Q: Which surface of the target does the binder cover?

A: The antibody Fv covers a helical face of a YhbY family RNA-binding protein from Methylomicrobium lacus, along with a neighboring strand and loops. These structures and outcomes come from a prediction model, and real binding may differ.

Q: The target sequence is: MNSTDKKQLRAEAHSQKPVIMIGQAGLTPAVLAEIEIALDCHELLKVRIRAEREDRQRISQEIIASTGAELIQMIGQIAVLYRSNPEKRIKKEAPIKKSKPKPKPKPKPKPKKDFTNRW

The starting VH and VL are: VH: EVQLVESGGGVVQPGGSLRLSCAASGFTVSDYWMHWVRQAPGKGLEWVSVIGMSSSRIYYADSVKGRFSISRDDSKNSLYLQMNSLRTEDTALYYCAKMYVEFDYELGSLHIALDVWGQGTTVTVSS VL: QSVLTQPPSASGTPGQRVTISCSGSSSNIGGSGVNWYQQLPGTAPKLLIYSNNKRPSGVPDRFSGSKSGTSASLAISGLQSEDEADYYCAAILLLGQQVFGGGTKLTVL

Numbering is sequential along each chain. Each round is compared with the parent sequence, the best design so far, which stays unless a replacement is named. What comes of VL p.Pro56Ala, at a CDR-L2 residue with no lasting target contact?

A: Predicted affinity is essentially unchanged. The binder shifts, but alanine finds no steady partner either.

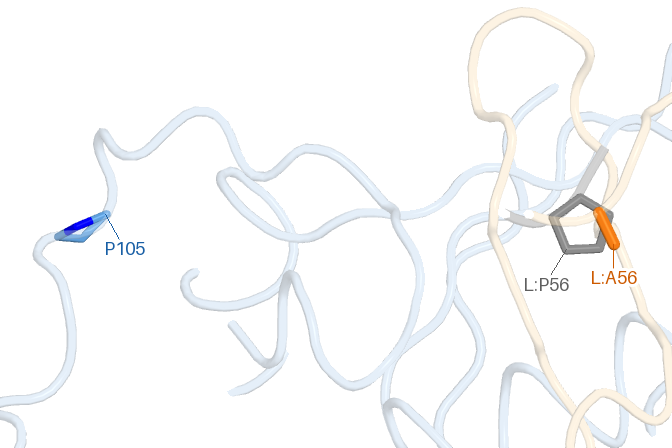
VL p.Pro56Ala near target Pro105, with the old side chain gray, the new one orange and target residues blue. Dashes in these pictures mark polar contacts in a single prediction; a bond that most other predictions lack is treated as absent in the text.

Q: And VL p.Ser57Leu, next door and also out of steady contact?

A: It is computed to be neutral. Despite some repositioning, leucine has no target surface to rest against.

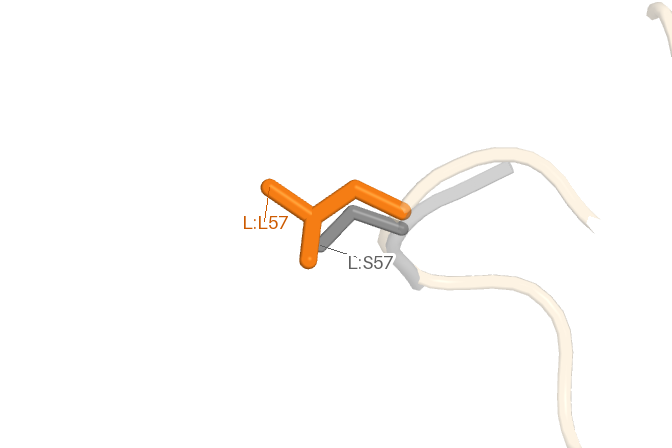
VL p.Ser57Leu, with no target residue close enough to show.

Q: In CDR-H3, VH Gly108 makes a backbone-to-backbone hydrogen bond with target Met21. What does p.Gly108Glu do?

A: Predicted affinity rises, and this becomes the parent sequence. Glutamate keeps that bond, lies against target Val19, Ile20, Met21 and Arg48, and forms a salt bridge with Arg48. It probably helps by adding both surface contact and a complementary charge where glycine has no side chain.

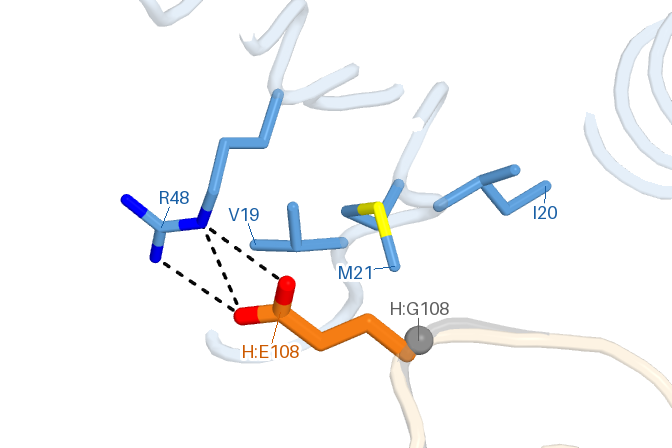
VH p.Gly108Glu with target Val19, Ile20, Met21 and Arg48.

Q: VH Met99, in the same loop, rests against target Ile37. How does p.Met99Leu fare?

A: Predicted binding holds level. Leucine only grazes Ile37, suggesting that close contact from this position is dispensable.

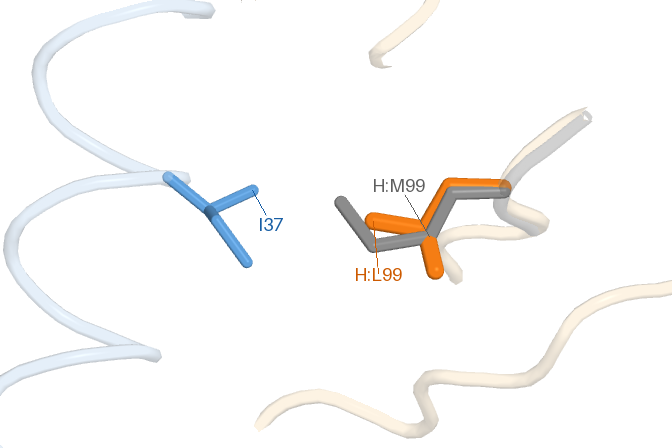
VH p.Met99Leu beside target Ile37.

Q: What about VH p.Glu108Leu, replacing the partner of target Arg48?

A: That is a predicted loss. Leucine keeps the backbone bond and touches target Pro18, Ile20 and Met21, but the salt bridge is gone. Hydrophobic contact apparently cannot substitute for it.

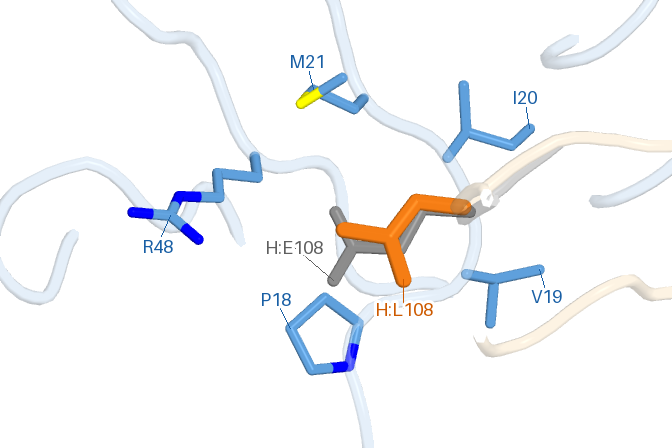
VH p.Glu108Leu with target Pro18, Ile20, Met21 and Arg48.

Q: VL Ser27, in CDR-L1, just brushes target Pro29. What follows from p.Ser27Lys?

A: There is no appreciable predicted effect. Lysine remains just as peripheral, and its charge finds no target partner.

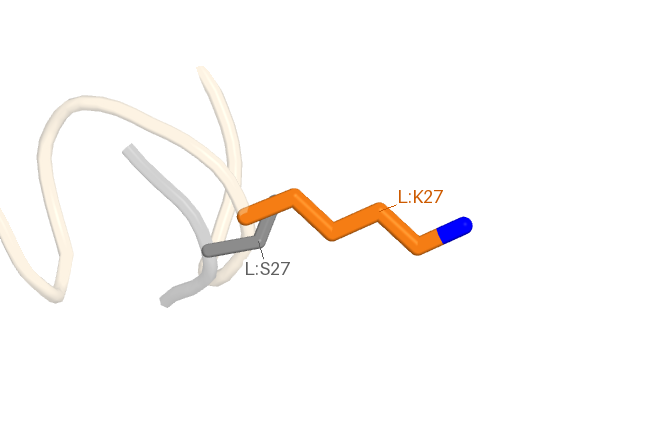
VL p.Ser27Lys, with no target residue near enough to draw.

Q: Consider VH p.Ser30Gly/p.Ser54Asn/p.Glu108Asn with VL p.Gly96Asp. In this parent sequence, VH Ser30 lacks steady contact, Ser54 hydrogen-bonds through its backbone to target Asp40, and Glu108 pairs with target Arg48. VL Gly96 skims target Ala33.

A: The combination is computed to be strongly unfavorable. No reliable binding arrangement emerges, so new contacts cannot be read. Removing the charge at VH 108 may contribute, but no change is isolated.

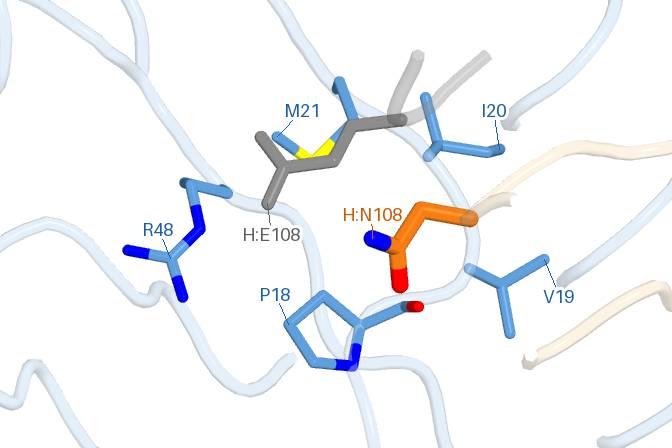
VH p.Glu108Asn with target Val19, Ile20, Met21 and Arg48.

Q: What of VH p.Trp33Gln/p.Met53Tyr/p.Arg57Glu with VL p.Ser27Tyr? VH Trp33 covers target Glu36, Ile37 and Asp40, hydrogen-bonding to Asp40. VH Met53 meets target Asp40, Cys41 and Lys88, VH Arg57 pairs with target Glu36, and VL Ser27 brushes target Pro29.

A: Predicted affinity falls sharply. The model cannot place the binder with confidence. Losing the broad indole ring and putting an acid opposite Glu36 are plausible causes, though inseparable here.

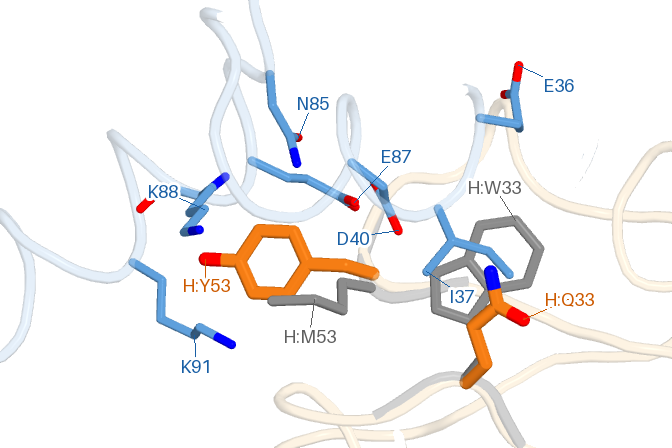
VH p.Trp33Gln/p.Met53Tyr on the earlier pose, with target Glu36, Ile37, Asp40 and Lys88.

Q: Take VH p.Val101Ile/p.Ile112Leu with VL p.Gly31Asp/p.Lys54Tyr. Both VH residues touch target Ile37, and Ile112 also meets target Glu34. VL Gly31 makes a backbone hydrogen bond to target Thr28, while VL Lys54 has no regular contact.

A: The set is predicted to boost binding and becomes the parent sequence. VH Ile101 reaches target Cys41 as well as Ile37, while VH Leu112 keeps only Ile37. VL Asp31 hydrogen-bonds to target Thr28 and nestles against Ala30, and VL Tyr54 grazes target Lys108. Fuller contact along the helix may explain it, but no single change can be credited.

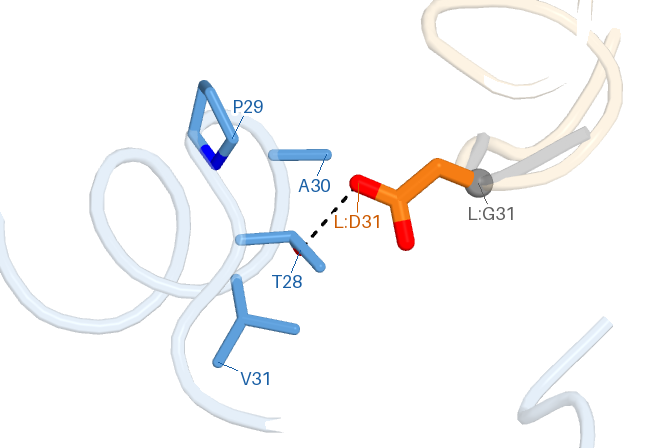
VL p.Gly31Asp with target Thr28, Pro29, Ala30 and Val31.

Q: How about VH p.Ser55Gly/p.Glu108Asp/p.Ser109Lys with VL p.Tyr50Gln? VH Ser55 hydrogen-bonds to target Glu87, and VH Glu108 holds target Met21 and Arg48. VH Ser109 bonds to the target's Val19 backbone and touches Trp119. VL Tyr50 has no steady contact.

A: The result is a large predicted loss. VH Gly55 and Lys109 lose their contacts, VL Gln50 gains none, and VH Asp108 only skims target Val19 and Met21. Aspartate may be too short to reach Arg48, although the changes are confounded.

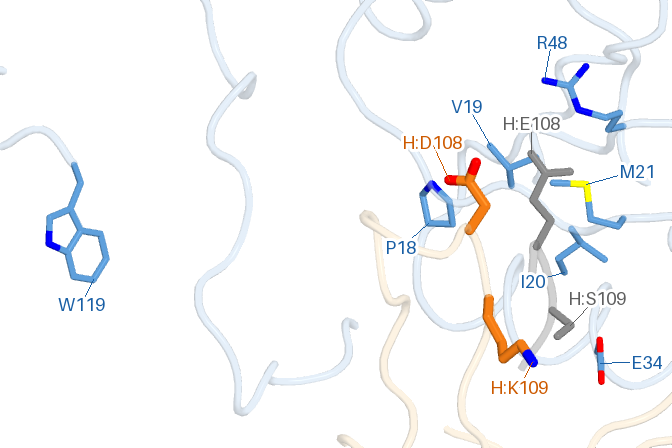
VH p.Glu108Asp/p.Ser109Lys with target Val19, Met21, Arg48 and Trp119.

Q: VH Leu110 sits against target Ile20, Glu34 and Ile37, with a backbone hydrogen bond to Glu34. What happens with p.Leu110Phe?

A: It is predicted to diminish binding greatly. Phenylalanine trades Ile37 for target Ala38, the binder moves, and VH Phe103 loses target Ala38, Cys41 and His42. The rigid ring probably fits this space less well than leucine.

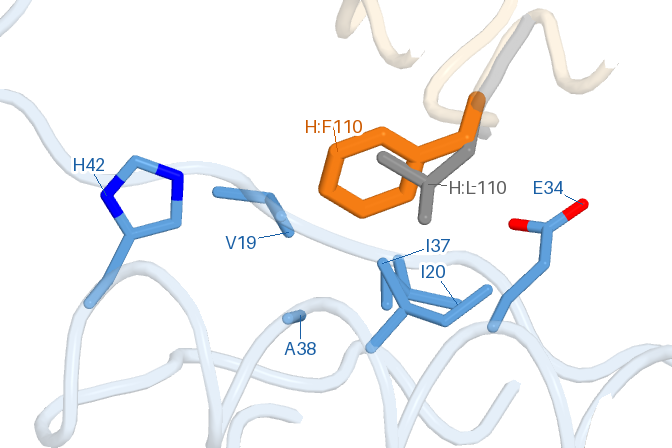
VH p.Leu110Phe with target Ile20, Glu34, Ile37 and Ala38.

Q: VL Ser32 lightly touches target Ala30 and Trp119. What does p.Ser32Arg bring?

A: Predicted affinity falls. Arginine gains a salt bridge with target Glu34, a hydrogen bond to the Met21 backbone and contact with Ala30 and Val31. However, VL Asp31 leaves target Ala30 and VH Ser30 loses a hydrogen bond to target Lys91. Accommodating the larger residue may cost more than it returns.

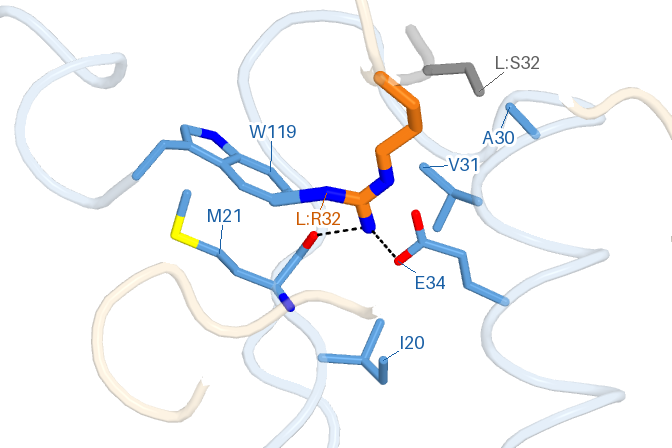
VL p.Ser32Arg with target Met21, Ala30, Val31 and Glu34.

Q: What about VH p.Ser54Glu with VL p.Gly33Tyr/p.Asn52His/p.Tyr54Ile? VH Ser54 has its backbone bond to target Asp40. VL Gly33 and Asn52 graze target Trp119, and VL Tyr54 grazes target Lys108.

A: Together they are computed to be unfavorable. VH Glu54 loses that bond and lies against target Glu87. VL Tyr33 and His52 make no steady contact, VL Ile54 meets target Pro103, and VL Asp31 loses its hydrogen bond to target Thr28. Repulsion between the glutamates is one possible contributor.

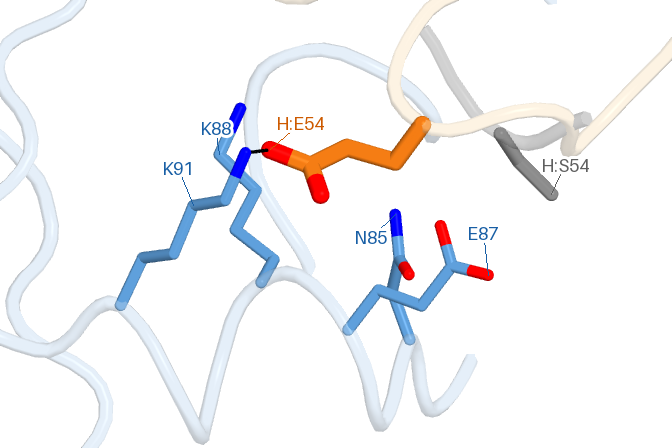
VH p.Ser54Glu with target Asn85, Glu87, Lys88 and Lys91.

Q: Returning to VL Ser32, beside target Ala30 and Trp119, how does p.Ser32Asn compare?

A: It gives a predicted loss. Asparagine settles against Ala30, while VL Asp31 loses that contact and its Thr28 hydrogen bond. As with arginine, a larger residue seems to displace its neighbor.

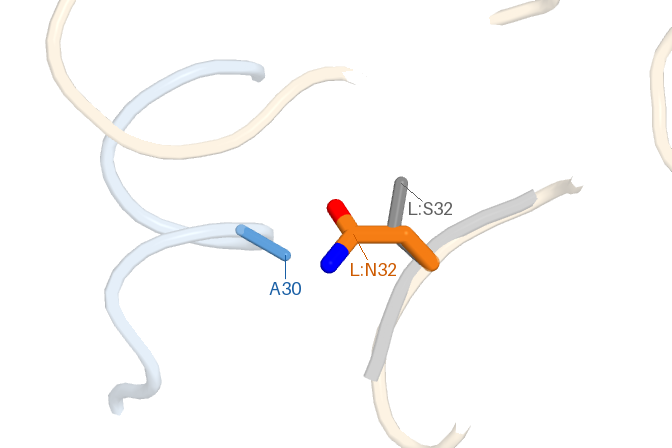
VL p.Ser32Asn beside target Ala30.

Q: VH Phe103 contacts target Val19, Ala38, Cys41 and His42. What is the effect of p.Phe103Pro?

A: It is a predicted gain and becomes the parent sequence. Proline gives up those contacts for target Trp119, and VL Asp31 adds a hydrogen bond to the target's Ala30 backbone. Proline might stiffen CDR-H3 in a useful shape, but the contacts alone do not explain the result.

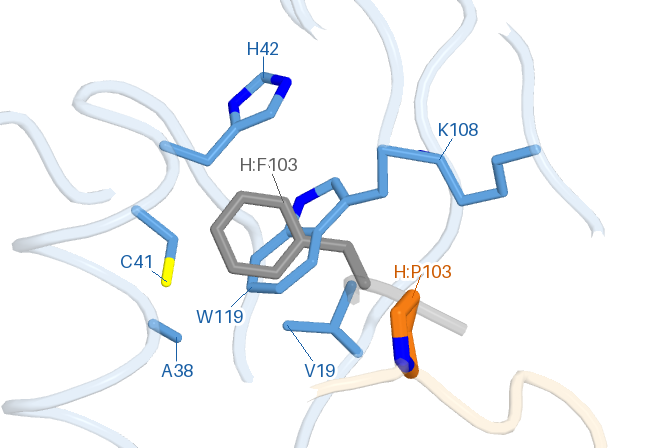
VH p.Phe103Pro with target Val19, Ala38, Cys41, His42 and Trp119.

Q: Which design is best overall?

A: The one carrying VH p.Val101Ile/p.Phe103Pro/p.Gly108Glu/p.Ile112Leu and VL p.Gly31Asp/p.Lys54Tyr. Its predicted binding is far better than the starting design's, with a confidently modelled interface.

Its sequences are: VH: EVQLVESGGGVVQPGGSLRLSCAASGFTVSDYWMHWVRQAPGKGLEWVSVIGMSSSRIYYADSVKGRFSISRDDSKNSLYLQMNSLRTEDTALYYCAKMYIEPDYELESLHLALDVWGQGTTVTVSS VL: QSVLTQPPSASGTPGQRVTISCSGSSSNIGDSGVNWYQQLPGTAPKLLIYSNNYRPSGVPDRFSGSKSGTSASLAISGLQSEDEADYYCAAILLLGQQVFGGGTKLTVL

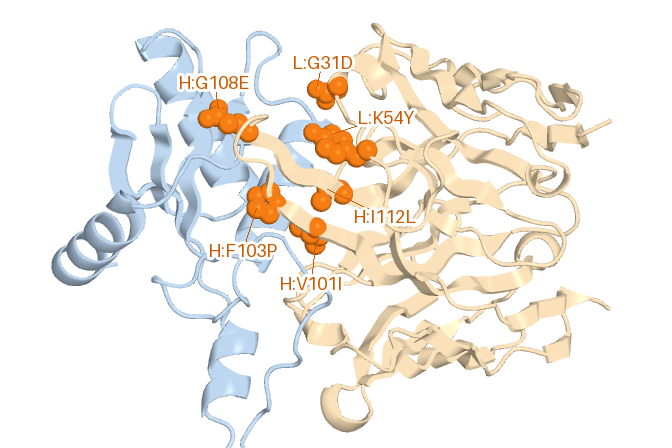
The final complex, with the target pale blue, the binder pale orange and changed side chains as orange spheres.

Q: What does this target want from a binder?

A: The predictions favor hydrophobic cover for target Ile37, supplied by VH Trp33, Ile101, Leu110 and Leu112, with leucine preferred over phenylalanine at 110. They favor glutamate at VH 108 opposite target Arg48, alongside backbone bonds from VH 108 and 109 to target Met21 and Val19, and proline at VH 103.

The best model also answers the target's acids: VH Arg57 pairs with Glu36, VH Trp33 and the backbone at 53 and 54 bond to Asp40, and VH Ser55 and Arg72 engage Glu87. VL Asp31 holds target Thr28 and Ala30. These roles are not tested singly.

The predictions argue against enlarging VL Ser32 or removing the charge at VH 108 and, more tentatively, against shortening that glutamate or placing acids opposite target Glu36 and Glu87.